The target is a MoaD/ThiS family protein from Poribacteria bacterium.

Target sequence: MMNIQIKLFASLSKFLPEGAKGKEALLSVPEEITIRGVLEQLGVPAKMAQLIMVNGVRRGLDYVLQEGDLLSIFPPIAGG

Starting nanobody, the binder, numbered sequentially along the chain: EVQLVESGGGLVQAGGSLRLSCVASGITLSGRTLAWYRQPPGNERDWVATINRHGTAYADSVKGRFTVSRDNAKNTLYLQMNSLEPEDTATYYCWDVANGIWGQGTLVTVSS

In silico complex, binder last:
Amino acid sequence: MMNIQIKLFASLSKFLPEGAKGKEALLSVPEEITIRGVLEQLGVPAKMAQLIMVNGVRRGLDYVLQEGDLLSIFPPIAGG
Amino acid sequence: EVQLVESGGGLVQAGGSLRLSCVASGITLSGRTLAWYRQPPGNERDWVATINRHGTAYADSVKGRFTVSRDNAKNTLYLQMNSLEPEDTATYYCWDVANGIWGQGTLVTVSS
Repeated sequence: MMNIQIKLFASLSKFLPEGAKGKEALLSVPEEITIRGVLEQLGVPAKMAQLIMVNGVRRGLDYVLQEGDLLSIFPPIAGG
Repeated sequence: EVQLVESGGGLVQAGGSLRLSCVASGITLSGRTLAWYRQPPGNERDWVATINRHGTAYADSVKGRFTVSRDNAKNTLYLQMNSLEPEDTATYYCWDVANGIWGQGTLVTVSS
């Protein structure tokens, strides 16, 4: 198991699990999980993940996460 | 202490059905994000299904055949598995996303 931090923006915040702090949660996830795997675990449809950032760098759904990564996901609607 | 205990696994013929249960203690399952995973022999754990307070999601390989649900009165998560195939053979685990906790697993074997 490893820990990542996730931020889900705008309408995506409804997919955060119990105990989330605002738009953020600390997740314990399997080693070598992909971003797609995190979305699956949370029940987030892939089409709702318009922009995906890991540690400030844009990544695709098949990116393999590392211990301590900050994963930020933005929905299709613009900032607002 | 939070614990998850899976049950309901067994040997079943292809085309058959099983219902898996995951009983929780130390937490109330109502409204929580919970998932089923499976680990085929000699392979890594694969996501099967998720239930949260907004709905359900399924892996493409199980859509239309498996249904995840919960019974809040029994504090139990279920996985109804229909039209089972040999490829569904695996140890099935339930997962509480918020606490990062697995159950012990229950073995499902589907014979052809």

Every structure and every verdict on binding here comes from computation, not measurement.

What does the mutation R32→N in the binder's CDR1 do in round 1? It is predicted to weaken binding sharply. R32 lies against E18 in a target loop, and with asparagine there the model cannot place the binder reliably. Arginine's length and positive charge plausibly suit this acidic neighbor. The starting design remains the template, the best design yet and the basis for the next round.

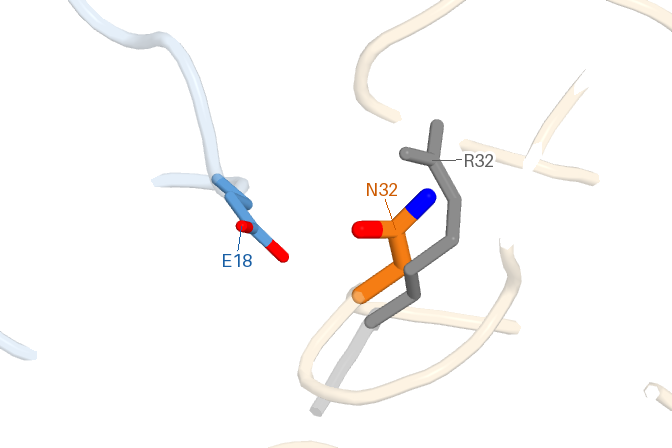
R32→N beside target E18, with the old side chain gray, the new one orange and target residues blue. Only one of the repeated predictions is pictured each time, with dashes for its possible hydrogen bonds; the discussion ignores those that don't recur across predictions.

How do R32→Y and T33→L fare together in round 2? The pair makes the nanobody far less likely to bind, by the model. In the template, R32 meets target E18 and T33 rests on target L42, but the variant has no dependable docked position. Lost charge or added bulk could be responsible, and this round cannot separate them.

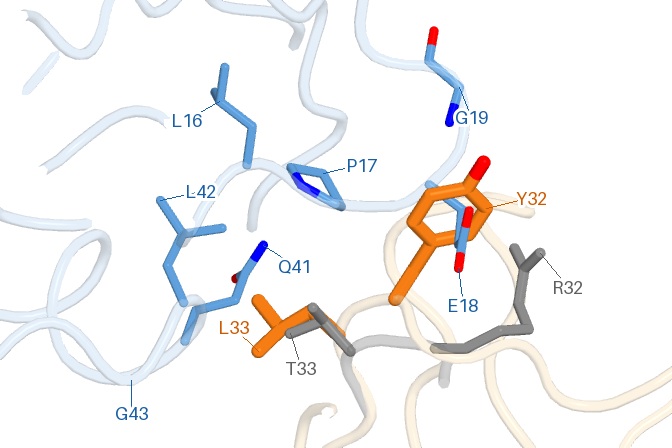
R32→Y and T33→L laid onto the template's pose, near target P17, E18 and L42.

What about R32→Y alone, in round 3? It is predicted to be very harmful. The binder's placement is again uncertain, so tyrosine suffices for a large loss without any change at T33. A rigid, neutral ring seems a poor substitute for a flexible, positive side chain beside target E18.

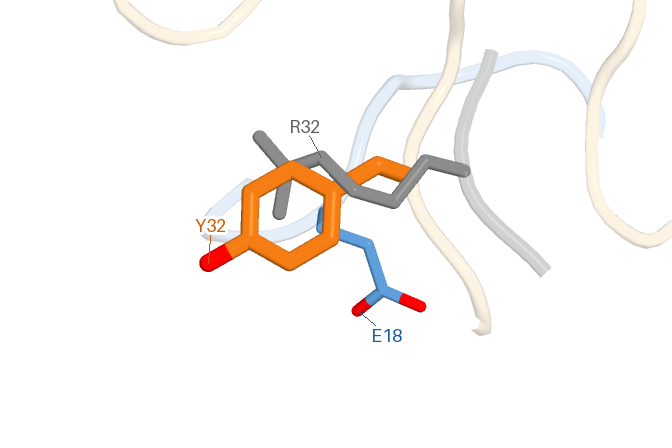
R32→Y beside target E18.

In round 4, what follows from A57→M in CDR2? The mutation is predicted to stabilize the complex greatly. Alanine only grazes target G43, whereas methionine lies across E40, G43, V44 and P45, where a target helix runs into a loop. Its long, nonpolar chain probably covers surface that alanine leaves open. Elsewhere, binder W95 trades packing against target Q41 for a hydrogen bond to it, and binder W102 leaves target M1. This variant becomes the template.

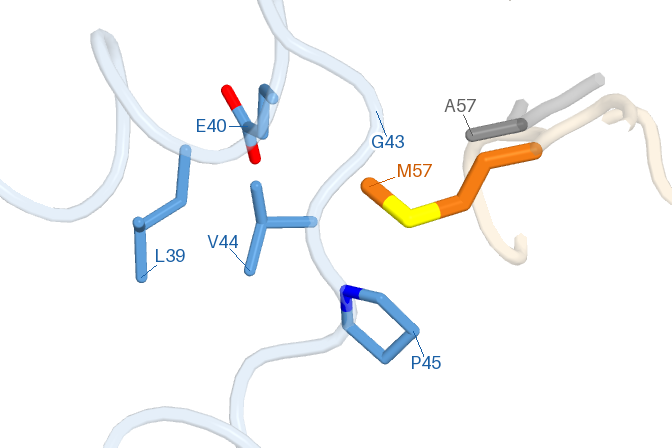
A57→M near target E40, G43, V44 and P45.

Round 5 combines T33→S with M57→V; what is the result? Predicted binding weakens greatly. T33 touches target L42 and makes a backbone hydrogen bond to E18, while serine just brushes P17. Valine keeps only G43 of methionine's partners, and binder W95 loses its hydrogen bond to Q41. New contacts appear, from binder R32 to E18 (a salt bridge), N52 to F15 and R53 to the K14 backbone, but they evidently do not compensate.

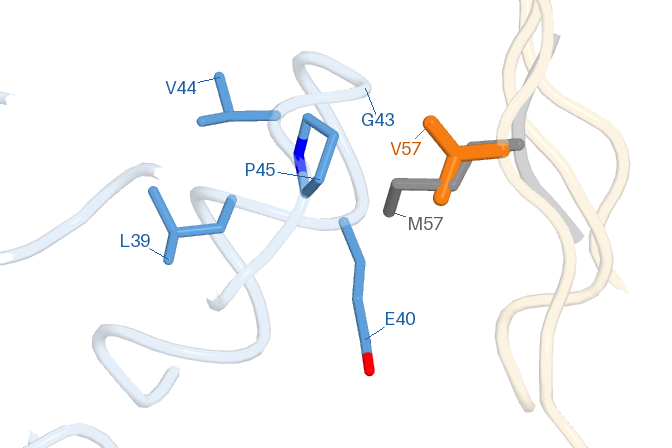
M57→V, from round 5, near target E40, G43, V44 and P45.

Does M57→L change the picture in round 6? It is predicted to be harmless, with no clear gain either. Leucine keeps target G43 and P45 but gives up E40 and V44. Binder T50 gains contact with L42, and W95 rests against Q41 instead of hydrogen bonding to it. A nonpolar side chain that reaches P45 appears to be enough. The template keeps M57.

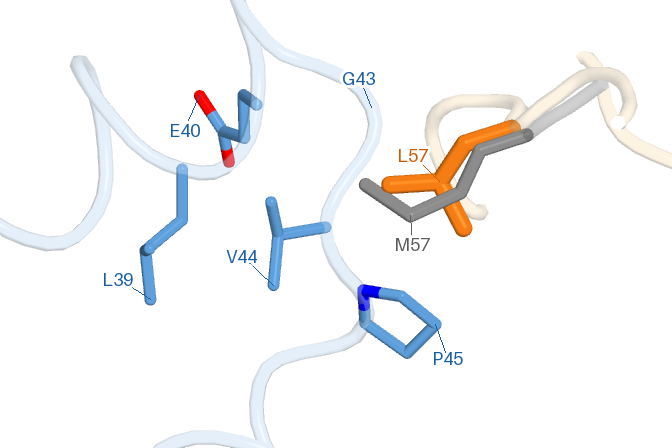
M57→L near target E40, G43, V44 and P45.

And M57→V by itself, in round 7? The model finds this variant less likely to bind. Valine touches only target G43, probably because it is too short to reach P45. Binder W95 again swaps its Q41 hydrogen bond for packing, and H54 picks up F15. The loss is smaller than in round 5, suggesting that T33→S added a cost there.

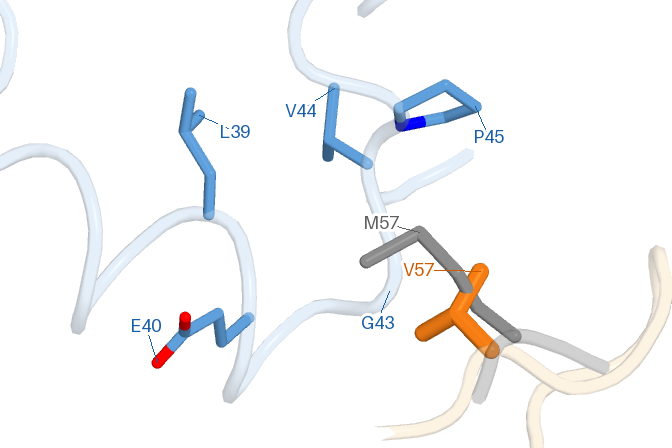
M57→V near target E40, G43, V44 and P45.

What happens in round 8, with H54→G and M57→A in CDR2? Together they are predicted to destabilize the complex severely. H54 leans on target K14 and hydrogen bonds to its backbone, while glycine holds no lasting contact. Alanine retreats to a faint touch on G43, though binder W95 gains packing against Q41. Given round 4, losing methionine could explain the whole drop, so the effect of G54 remains unclear.

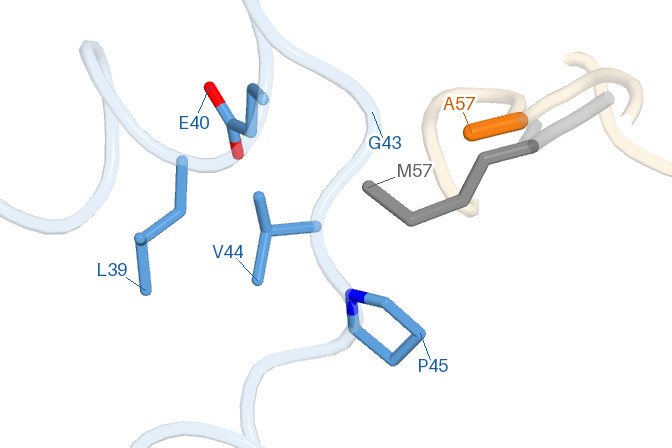
M57→A, from round 8, near target E40, G43, V44 and P45.

How does H54→G fare alongside W95→F in CDR3, in round 9? This pair is predicted to strengthen binding. Glycine again gives up target K14, so that contact appears dispensable. Phenylalanine keeps tryptophan's contact with target M1 and, lacking a hydrogen bond donor, lies against Q41 instead of bonding to it. The smaller ring may fit better, but this round cannot credit either mutation alone. Both join M57 in the new template.

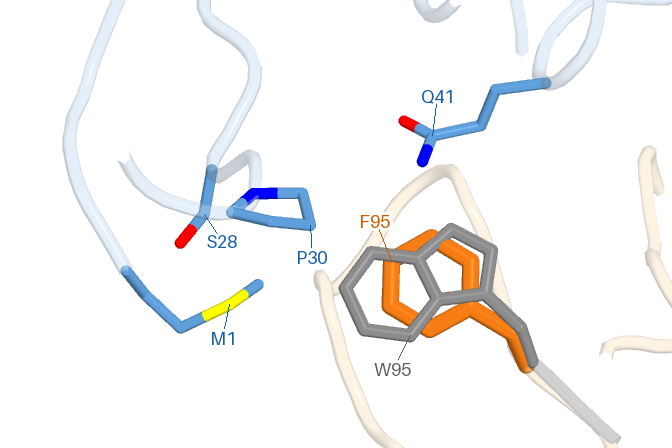
W95→F, from round 9, near target M1, S28, P30 and Q41.

What is the effect of V97→I in CDR3, in round 10? It is predicted to be strongly harmful. V97 nestles against target P17 and Q41, and with isoleucine the model settles on no trustworthy arrangement. Both side chains are nonpolar and branched, so the likely difficulty is too little room for an extra carbon.

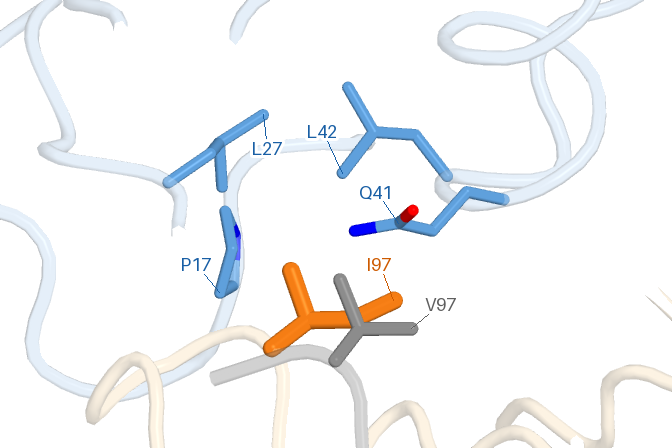
V97→I near target P17, L27, Q41 and L42.

Round 11 pairs R32→Y with T50→A in CDR2; how does that turn out? Binding becomes far less likely, by the model, and the docking is uncertain. Besides removing arginine from beside target E18, it strips the hydroxyl from T50, which hydrogen bonds to the backbone of E40 and Q41 and touches Q41 and G43. Since R32→Y was very damaging alone in round 3, the cost of T50→A is unknown.

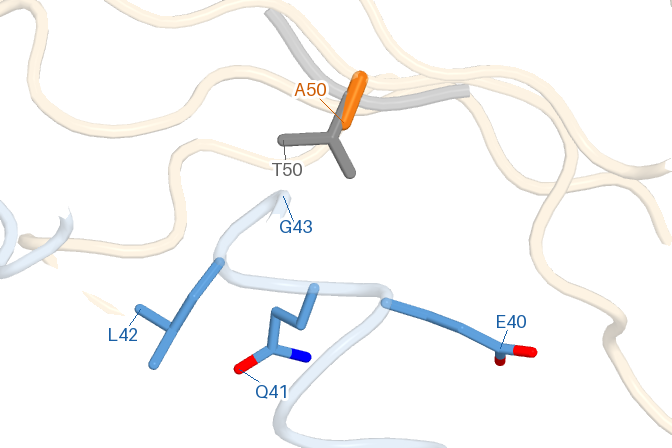
T50→A, from round 11, laid onto the template's pose near target E40, Q41, L42 and G43.

What do M57→H and A98→T do in round 12? They are predicted to destabilize the complex greatly, leaving no reliable binding position. A polar ring replaces methionine over the target patch from E40 to P45, and a branched side chain replaces the small CDR3 alanine against target E18. Either could fit poorly, and neither is tested alone.

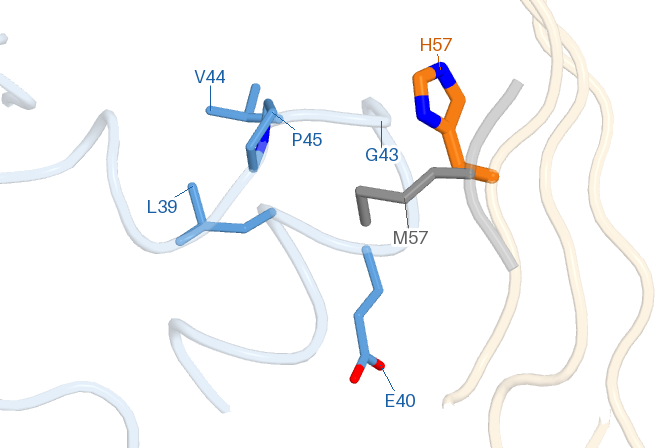
M57→H, from round 12, near target E40, G43, V44 and P45.

In round 13, how does the binder respond to A98→G and G100→E in CDR3? Predicted binding is much weaker. In the template, A98 contacts target E18 and G100 skims M1 and S28, but the variant cannot be placed with confidence. Glycine removes a methyl group and may loosen the loop, while glutamate adds bulk and charge close to the target. Their shares of the loss cannot be separated.

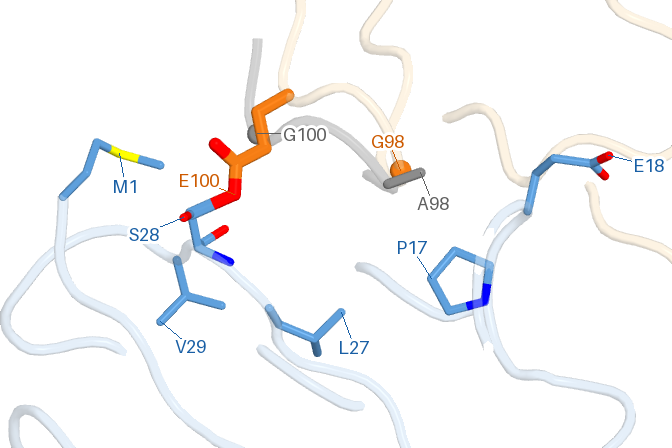
A98→G and G100→E near target M1, P17, E18 and S28.

What does R32→N do in round 14, now that the template carries G54, M57 and F95? It is predicted to weaken binding, though less drastically than in round 1. This time the complex holds, and asparagine still touches target E18. Contact alone thus seems insufficient, and arginine's charge or reach probably matters.

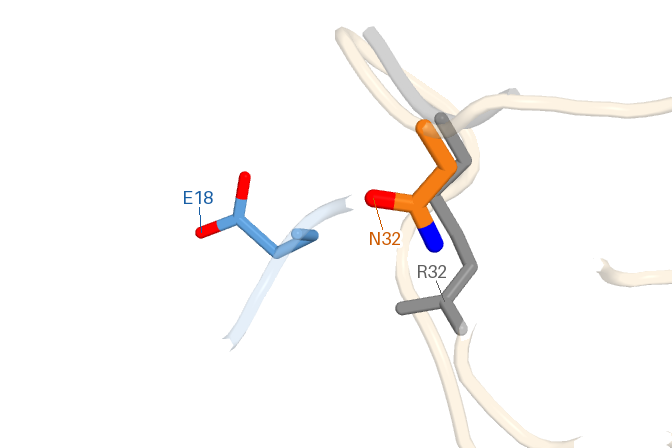
R32→N beside target E18 in the round 9 design.

What comes of F95→W in round 15? Restoring tryptophan makes the nanobody less likely to bind, by the model. The larger ring keeps target M1, adds S28 and hydrogen bonds to Q41, where phenylalanine simply lies against it. Because G54 stays in place, this isolates phenylalanine as the favored residue and suggests it drove the round 9 gain. Fit may count for more here than an added hydrogen bond.

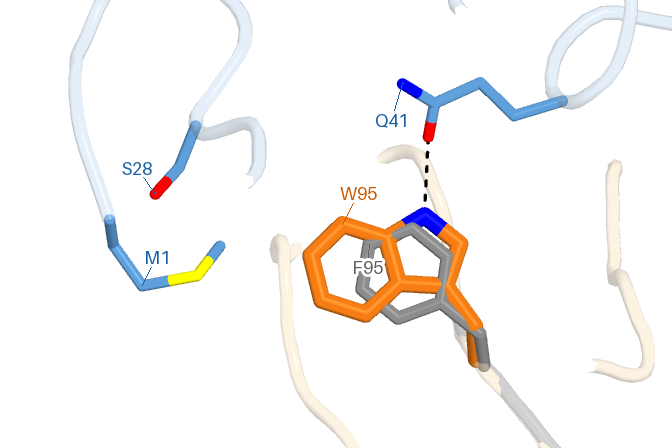
F95→W near target M1, S28 and Q41.

How does R32→T fare in round 16? The mutation is predicted to be harmful. Threonine hardly reaches target E18, and binder A98 shifts its contact from E18 to P17. Like asparagine and tyrosine, threonine is neutral, which fits a preference for a long, positive side chain here.

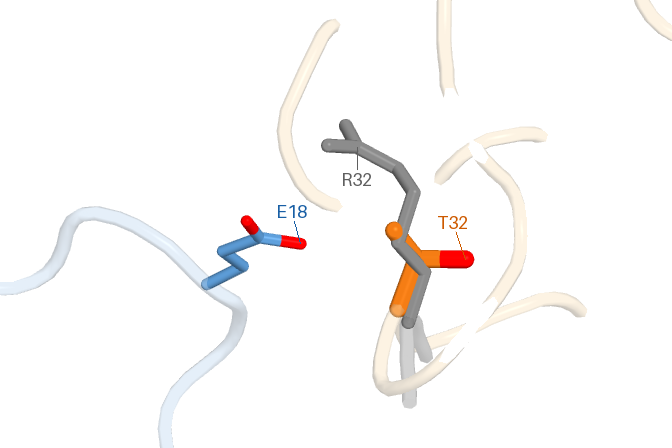
R32→T beside target E18.

What do T33→D and N52→D do in round 17? The pair is predicted to destabilize the complex severely, and no credible docking emerges. T33 rests on target L42, and N52 in CDR2 hydrogen bonds to the L42 backbone. Aspartate lacks asparagine's donor group, and negative charges probably sit badly by a leucine and the carbonyls at a helix end. Neither mutation can be blamed individually.

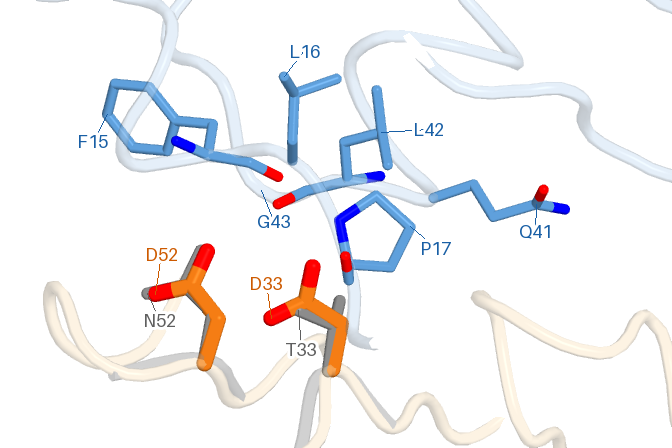
T33→D and N52→D laid onto the template's pose, near target P17, Q41, L42 and G43.

The best design overall is the round 9 template, carrying H54→G, A57→M and W95→F. It is far more likely to bind than the starting nanobody, by the model, although its predicted interface is only moderately confident.

Final sequence: EVQLVESGGGLVQAGGSLRLSCVASGITLSGRTLAWYRQPPGNERDWVATINRGGTMYADSVKGRFTVSRDNAKNTLYLQMNSLEPEDTATYYCFDVANGIWGQGTLVTVSS

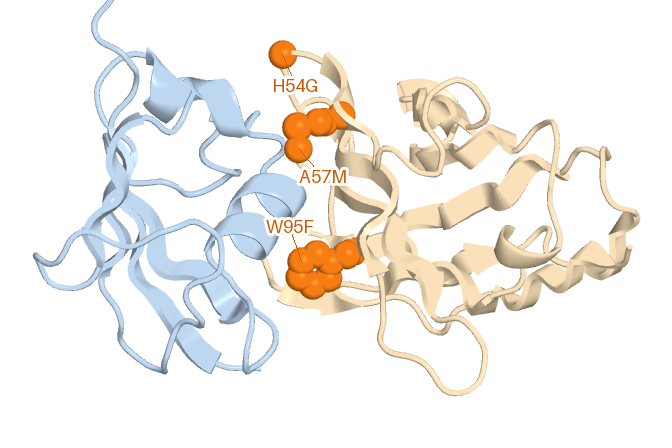
The whole final complex, with the target pale blue, the binder pale orange and side chains that differ from the start as orange spheres.

What, then, does this target want from a binder? The predictions favor an interface centered on target E40 to P45, flanked by M1, P17 and E18. On the binder, they favor a long nonpolar side chain at 57, methionine or leucine, that reaches P45. They also favor phenylalanine over tryptophan at 95 against M1 and Q41, valine at 97 against P17 and Q41, and arginine at 32 beside E18.

Binder Y37 hydrogen bonds to Q41, and W47, T50 and N52 to the backbone from E40 to L42, while T33 rests on L42 and A98 on E18. Keeping these is prudent, though none is changed alone. Position 54 appears not to need a side chain. The predictions argue against short residues at 57, neutral ones at 32, extra bulk at 97, and aspartates together at 33 and 52.